Nanobody edits against Rhodococcus isopentenyl-diphosphate delta-isomerase

Target, isopentenyl-diphosphate delta-isomerase from Rhodococcus: MTLEPDLDIRRHVRLVDDASSDLGIVDKLHAHKDGGVRHRAFSVFMFSLDRRLLLQQRAATKYHWPLVWSNSCCGHPLSKSSVLGDAALRLQQELNVQAIDLTEAGTVEYRFDDSASDLTEWELNHVLFGTIGSTVAPNPDEVAATELVTPQQLREACAGRNVSAWFSTVLDTLLTSEVFLESKFSSEWQPTQGDRQ

Starting nanobody, numbered sequentially along the chain: QVQLVESGGGLVQPGGSLRLSCAASGFNLFRYYTYWVRQAPGKGPEWLSHMSYFLGEKKYTDSVKGRFTISRDNAKNTLYLQMNSLKPDDTAVYYCVAAKTPSSTPYYWGQGTQVTVSS

The two are predicted to dock like this:
Amino acid sequence: MTLEPDLDIRRHVRLVDDASSDLGIVDKLHAHKDGGVRHRAFSVFMFSLDRRLLLQQRAATKYHWPLVWSNSCCGHPLSKSSVLGDAALRLQQELNVQAIDLTEAGTVEYRFDDSASDLTEWELNHVLFGTIGSTVAPNPDEVAATELVTPQQLREACAGRNVSAWFSTVLDTLLTSEVFLESKFSSEWQPTQGDRQ
Amino acid sequence: QVQLVESGGGLVQPGGSLRLSCAASGFNLFRYYTYWVRQAPGKGPEWLSHMSYFLGEKKYTDSVKGRFTISRDNAKNTLYLQMNSLKPDDTAVYYCVAAKTPSSTPYYWGQGTQVTVSS
């Protein structure tokens, strides 16, 4: 077993994701623990019975991140004690879909700045997953398009599409979680053989 | 037993190149978030680059962007850092780091490999 520095947990996530000046970003996060713009959110990953992932494209009329592709559903919990319940409600609102065995896989904290829009996403994100339990009927005020993808199709979609800044972070949080690794979906959702870039 | 071992460091002239390797044993490195970190004398650690678990997305700090390239070989359970256009400011001990999540949980660190950029 090698070194396990306590402080590095926060610095890992922040320093690598935010580029060269990010050592100071970790310090700013610690300084903002008592306040600031940090907030709770959730990200839902819905899987079909044949283990494909449901992606959504945000509607053009959305104020934040219009037309961006992402996981099945994102939102902000209304209740501190019922993230799963709030997520189920949001799934109905955006996709008119019911979830089977909706489960919390873990949490991740991130901060993404968009200088073009002056928007910052600073979130403690609850990552959730479940099985699609009814026909998906997207609400056009929220969702421009949906797509069920295999792991290979997801890689193609992410290479060719405008994908949310948080997508890779929340996806990896899901796929490395113990509860997901024990699920029926994990065997299909493995990294491919090495990347030679 | 979980172990990370870095190699490929050494003395190189400014403008030169080195390729660092990090071999993992006892676990599948690429079920983890993987990072390169360096620590120069008298400075705190600088988190240089990471590679995402599933998509293999590569991120870099501004000081190395365009000069360093992170990559992996899942079959060899090995992470790499190709370092080009090296400068004296790149002199440091370089560490390979693996973590279960990006925001918490224990980190596993290698022993480090020294890179010295000097004429």

All structures, and the effects of every edit, were inferred from computed predictions rather than measured.

Mutant 1. The edit was F30W, in CDR1 of the starting binder, which served as the first template. F30 only grazed P191, in the target's C-terminal loop. The modeled complex suggested that F30W tightened binding. W30 packed against target P191, T192 and Q193, so the larger ring probably helped by covering more of that loop. The pose also shifted, and binder Y53 gained a hydrogen bond to target Q190. Binder Y33 traded its bond to the target's T169 backbone for one to D172, binder N74 moved its bond from the backbone of T192 to that of D195, and binder P102 lost its packing on target V108. This mutant became the template.

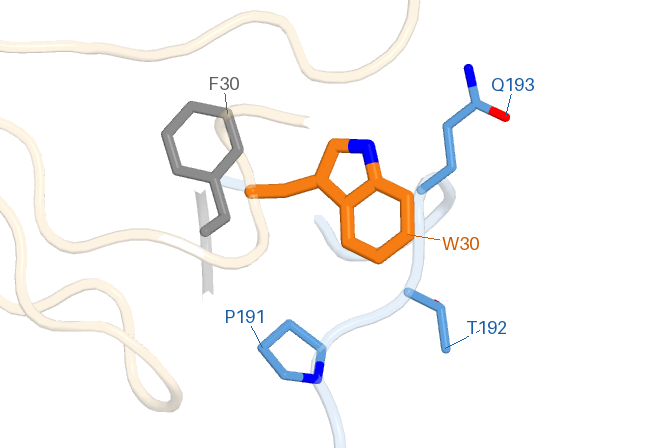
F30W beside target P191, T192 and Q193, with the old side chain in gray, the new one in orange and target residues in blue. Throughout, dashed lines are the polar contacts of just the one model drawn; a bond that most other predictions lack is treated as absent in the text.

Mutant 2. The edits were T101S, S103A, T105R and P106L, all in CDR3. T101 lightly touched target T176, and the other three had no steady target contact. The predicted verdict on the set was that it stabilized binding. S101 packed on T176 and A103 brushed target T107, V108 and T173, while R105 and L106 still made no lasting contact. The pose moved, and hydrogen bonds were lost from binder R31 to target Q190 and from binder Y33 to target D172. Small side chains may have let CDR3 settle closer to the target, but no edit could be credited individually. All four were carried forward.

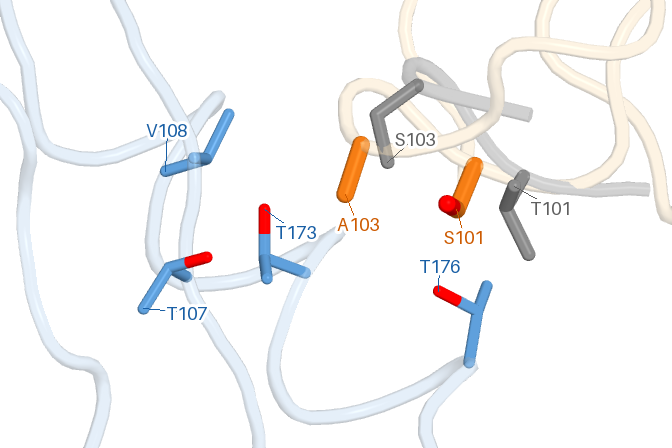
S103A and T101S with target T107, V108, T173 and T176.

Mutant 3. The edit was K100R in CDR3, where the lysine made only glancing contact with T176 on a target helix. The mutant's predicted affinity seemed about the same as the template's. R100 touched T176 just as lightly, and binder framework residue R72 stopped packing on target Q197. Exchanging one long, positive side chain for another apparently changed little in this setting. The template was kept.

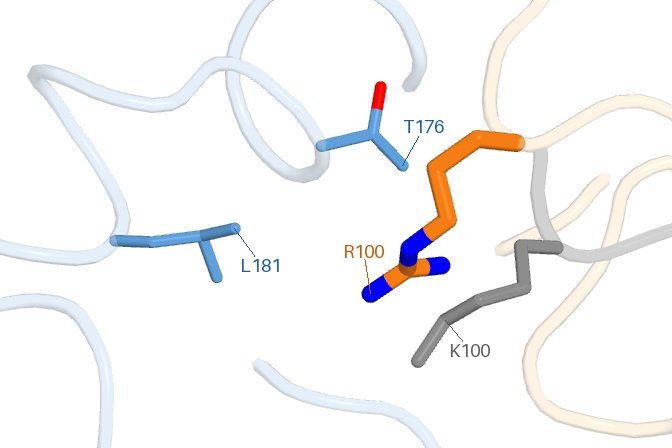
K100R with target T176 and L181.

Mutant 4. The edits were F54Q in CDR2 and P102Q in CDR3. F54 lay in a largely hydrophobic pocket formed by target P151, L154, R155, L171, L175, W189, Q190 and P191, and its backbone hydrogen-bonded to D172. P102 rested on target V108, T169, D172 and T173. In predicted binding, the template had a large advantage over the mutant. The mutant could not be placed reliably, so there were no new contacts to read. A polar amide is probably a poor substitute for a phenyl ring among leucines and prolines, and losing proline may also have loosened CDR3. The two effects could not be separated, and neither edit was kept.

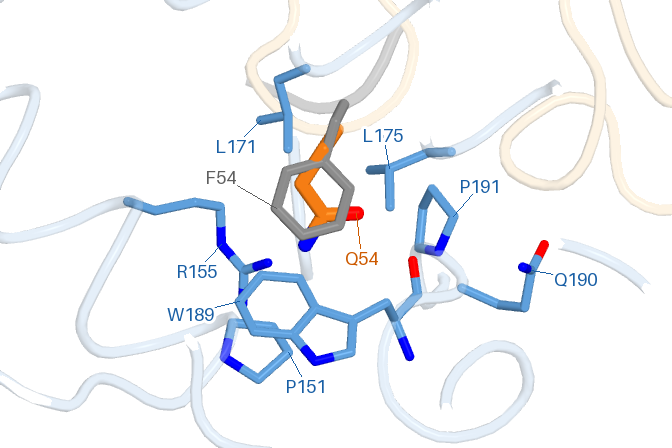
F54Q with target P151, R155, L171, L175, W189, Q190 and P191.

Mutant 5. The edits were S52T in CDR2 and K100R in CDR3. S52 hydrogen-bonded to target S168, and K100 grazed target T176. The prediction was that making both would probably improve binding. T52 kept the bond to S168, and R100 now packed on T176. As the pose adjusted, binder L55 lost its packing on target L171, and binder R72 lost a hydrogen bond to target Q197. Since K100R alone had been neutral on the same template, the gain pointed to S52T, by itself or in concert with the arginine. Threonine retains the hydroxyl and adds a branch that may have steadied CDR2. The pair entered the template.

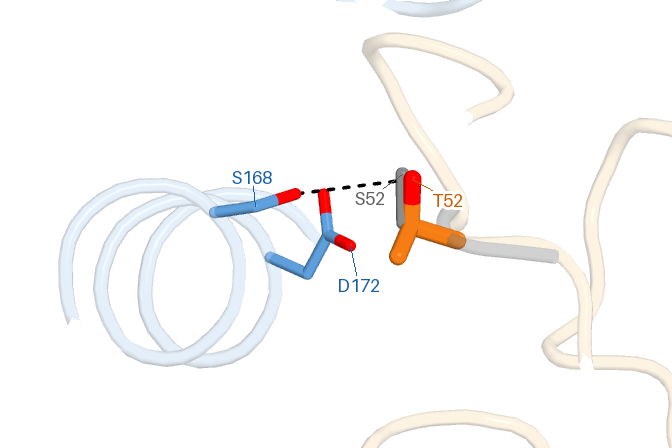
S52T with target S168 and D172.

Mutant 6. The edits were R31P, L55Q, R100D and P102A, spread over the three CDRs. On the target, R31 skimmed Q190 and P191, L55 packed on R155, C158 and F167, R100 lay against T176, and P102 covered V108, T169, D172 and T173. Where these edits were made, predicted affinity fell sharply. No trustworthy pose emerged. Plausible causes included a polar glutamine on a mostly hydrophobic patch, a negative charge introduced near an acidic target helix, and changes in loop shape from adding one proline and removing another. The template stayed as it was.

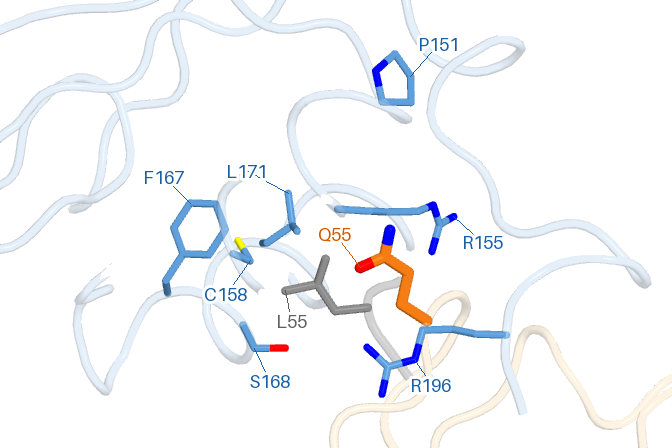
L55Q, with the mutant laid onto the earlier design's pose, beside target P151, R155, C158, F167, S168, L171 and R196.

Mutant 7. The edits were R31F and Y33S in CDR1, with Y53N and F54L in CDR2. R31 lay at the fringe of target Q190 and P191, and Y33 both packed on and hydrogen-bonded to target D172. Y53 packed on target D172, L175, T176 and P191, bonding to D172 through its backbone and also to Q190. F54 filled its pocket, with backbone bonds to target R155 and D172. The modeled complex suggested that these edits loosened binding greatly. The binder's position was too uncertain to assign contacts. Replacing three aromatic rings with smaller groups probably removed much of the central packing, although each edit's share was unknown. None was retained.

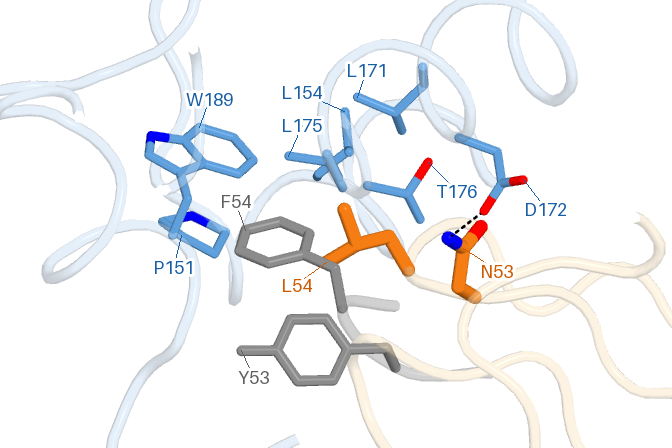
F54L and Y53N with target P151, L154, L171, D172, L175, T176 and W189.

Mutant 8. The edits were R31H, Y53K, L55M and R100K. R31 was in marginal contact with target Q190 and P191, and Y53 sat between the target's D172–T176 helix and those same loop residues. L55 lay on target R155, C158 and F167, and R100 on T176. The computed verdict was strongly destabilizing for binding. The prediction did not settle on a dependable pose. Y53K was a likely suspect, because it put a flexible, charged chain where a flat ring had met L175 and P191, but the other edits could not be cleared. The template was unchanged.

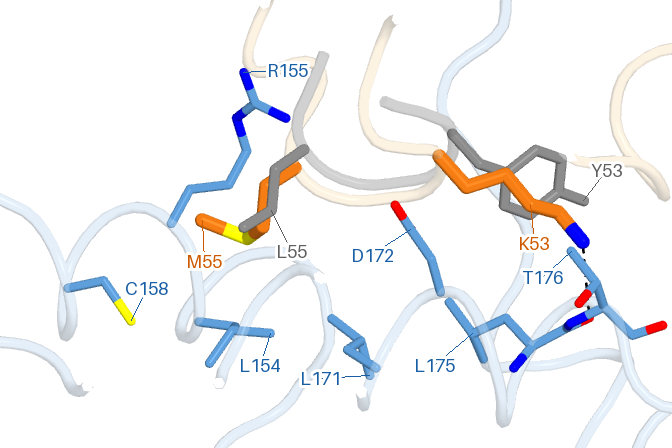
Y53K and L55M with target L154, R155, C158, L171, D172, L175 and T176.

Mutant 9. The edit was W30L in CDR1, where the tryptophan spanned target P191, T192 and Q193. The mutant's affinity appeared lower than the template's in the prediction. L30 packed only on P191. The pose shifted, and hydrogen bonds from binder T52 to target S168 and from binder Y53 to target Q190 disappeared. As in mutant 1, the side chain that covered more of the loop seemed to hold the binder better, other residues being equal. W30 remained in the template.

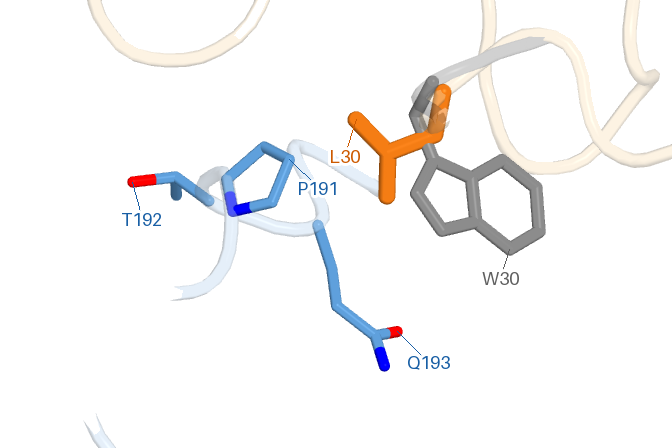
W30L, with the old binder laid onto the new pose, beside target P191, T192 and Q193.

Mutant 10. The edits were Y53F in CDR2 and R100Q in CDR3. Y53 packed on target D172, L175, T176 and P191 and hydrogen-bonded to Q190, while R100 packed on T176. Set against the mutant, the template had the advantage in predicted binding. In a shifted pose, F53 preserved the ring packing and the backbone bond to D172 but, lacking a hydroxyl, made no bond to Q190. The shorter Q100 scarcely reached T176. Either loss could have accounted for the decline, and both edits were dropped.

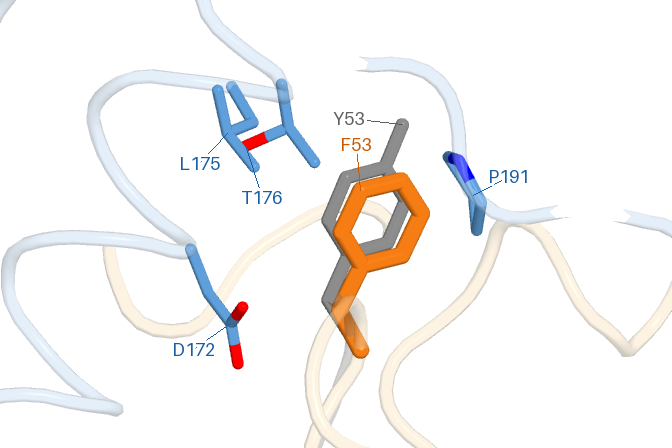
Y53F, with the old binder laid onto the new pose, beside target D172, L175, T176 and P191.

Mutant 11. The edits were F54A and R100L. F54 occupied the pocket lined by target P151, L154, R155, L171, L175, W189 and Q190, and R100 rested on target T176. If both were made, the prediction indicated, binding would probably be severely compromised. A54 kept only packing on L171 and the backbone bond to D172, and L100 hardly met T176. The pose moved, and binder L55 regained target L171, while binder N74 lost a bond to the target's Q193 backbone and binder P102 left target T173. The nearly emptied pocket was the likeliest cause, though R100L may have contributed. The template stood.

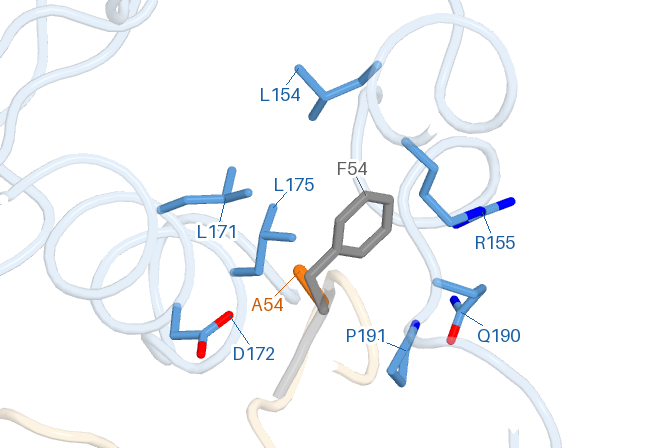
F54A with target L154, R155, L171, D172, L175, Q190 and P191.

Mutant 12. The edits were W30L and Y33Q in CDR1, G56A in CDR2 and A99Q in CDR3. W30 covered target P191, T192 and Q193, Y33 packed on and bonded to target D172, and G56 and A99 had no steady contact. With these edits in place, predicted affinity climbed. L30 reached P191 and Q193, Q33 maintained both interactions with D172, and A56 and Q99 remained off the target. In the shifted pose, binder L55 picked up target L171, and binder S101 exchanged packing on target T176 for a hydrogen bond. Binder Y53 lost its bond to target Q190, and binder N74 its packing on Q193. W30L alone had been unfavorable on this template, so the other edits evidently offset it or changed its setting, perhaps by reshaping the loops. The contacts did not show which mattered. This mutant became the template.

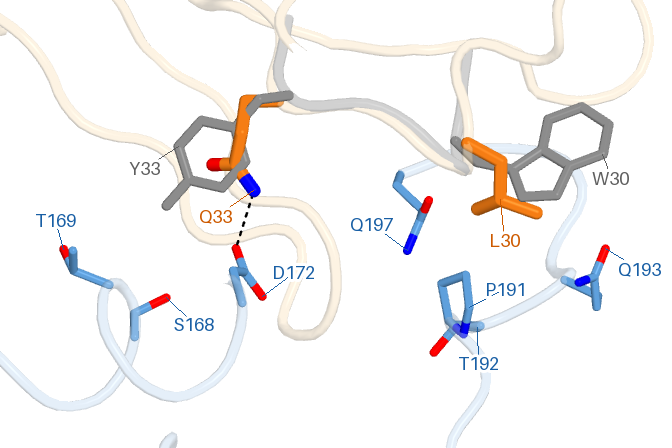
W30L and Y33Q with target S168, T169, D172, P191, T192, Q193 and Q197.

Mutant 13. The edit was L55Y in CDR2, where the leucine packed on target R155, C158, F167 and L171. The modeled complex suggested that L55Y weakened binding relative to the template. Y55 kept R155, C158 and F167 and added L154 and S168, but gave up L171. Binder E57 lost its hydrogen bond to target S168 while binder K59 gained one, and binder M51 packed on target Q197. Despite the added contacts, the long ring with its polar tip probably fitted this patch less well than a compact aliphatic group. L55 was kept.

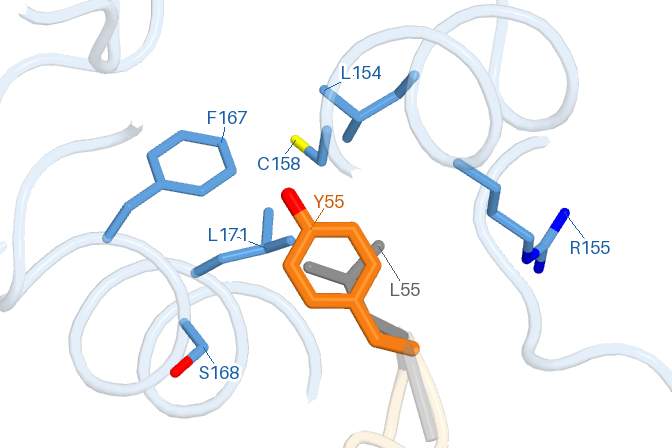
L55Y with target L154, R155, C158, F167, S168 and L171.

Mutant 14. The edits were R31M in CDR1 and F54V in CDR2. R31 just touched target Q190, whereas F54 packed on target P151, R155, L171, L175, W189, Q190 and P191. The predicted verdict was a large destabilization of binding. M31 packed on P191. V54 made backbone bonds to R155 and D172 but packed only on L171 and L175, and binder Y53 lost contact with L175. Valine is hydrophobic but was probably too short for the pocket, in line with the other mutants carrying a smaller residue at 54. The effect of R31M was not isolated, and neither edit was adopted.

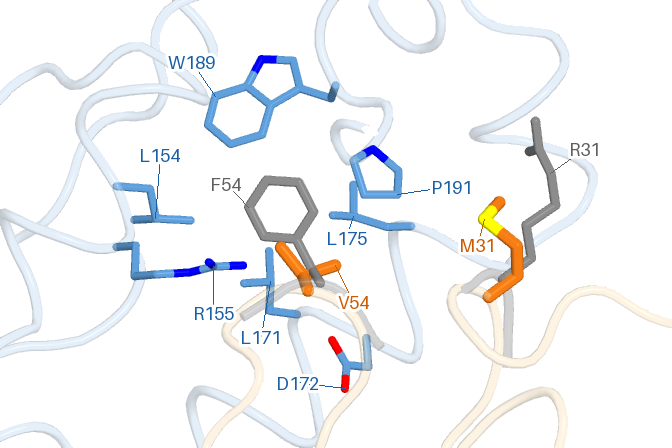
F54V and R31M with target L154, R155, L171, D172, L175, W189 and P191.

Mutant 15. The edit was A103Y in CDR3, where the alanine brushed target T107, V108 and T173. The mutant's predicted affinity was seemingly far below the template's. Y103 packed on T107, in a target strand, but the pose shifted and binder R100 lost its packing on target T176. The ring probably did not fit the space that had held a methyl group, and so displaced CDR3. The edit was discarded.

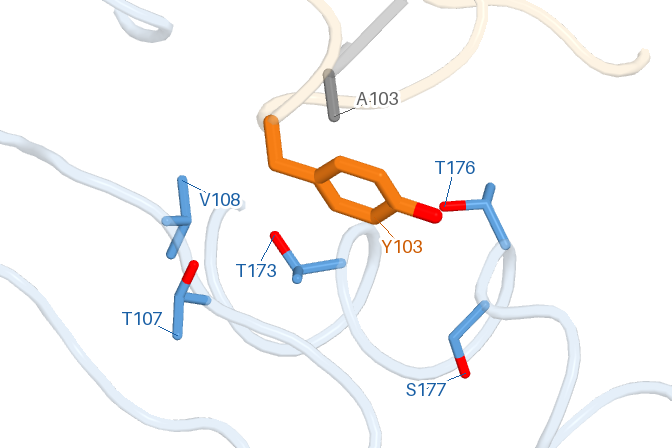
A103Y with target T107, V108, T173, T176 and S177.

The best design overall was mutant 12, which had a confidently modeled interface and was predicted to bind far better than the starting nanobody. It carried F30L, Y33Q, S52T, G56A, A99Q, K100R, T101S, S103A, T105R and P106L.

Final sequence: QVQLVESGGGLVQPGGSLRLSCAASGFNLLRYQTYWVRQAPGKGPEWLSHMTYFLAEKKYTDSVKGRFTISRDNAKNTLYLQMNSLKPDDTAVYYCVAQRSPASRLYYWGQGTQVTVSS

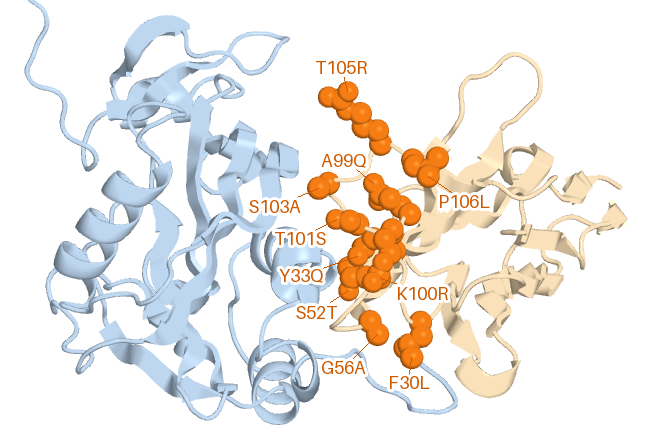
The whole final complex, with the target in pale blue, the binder in pale orange and the side chains that differ from the start as orange spheres.

For this target, the predictions favored an interface centered on binder Y53, F54 and L55. Position 54 appeared to need a large hydrophobic ring to fill the pocket around target P151, L171, L175 and W189. Every mutant with a smaller or polar residue there fared far worse, although each also carried other edits. Position 53 favored an aromatic ring against target L175, T176 and P191, and position 55 favored leucine over tyrosine against target C158, F167 and L171.

Around that core, the predictions favored hydrogen-bonding partners for the target's helical polar residues: binder Q33 and the Y53 backbone for D172, binder E57 for S168, and binder S101 for T176. They also favored threonine at binder position 52 together with arginine at 100, and the best design retained P102 against target D172 and T173. Position 30 suited a hydrophobic side chain on the target's P191 loop, with tryptophan preferred in single edits and leucine succeeding only alongside other changes. The changes to avoid, on these predictions, were shrinking or adding polarity to the CDR2 core and putting a bulky ring at binder position 103.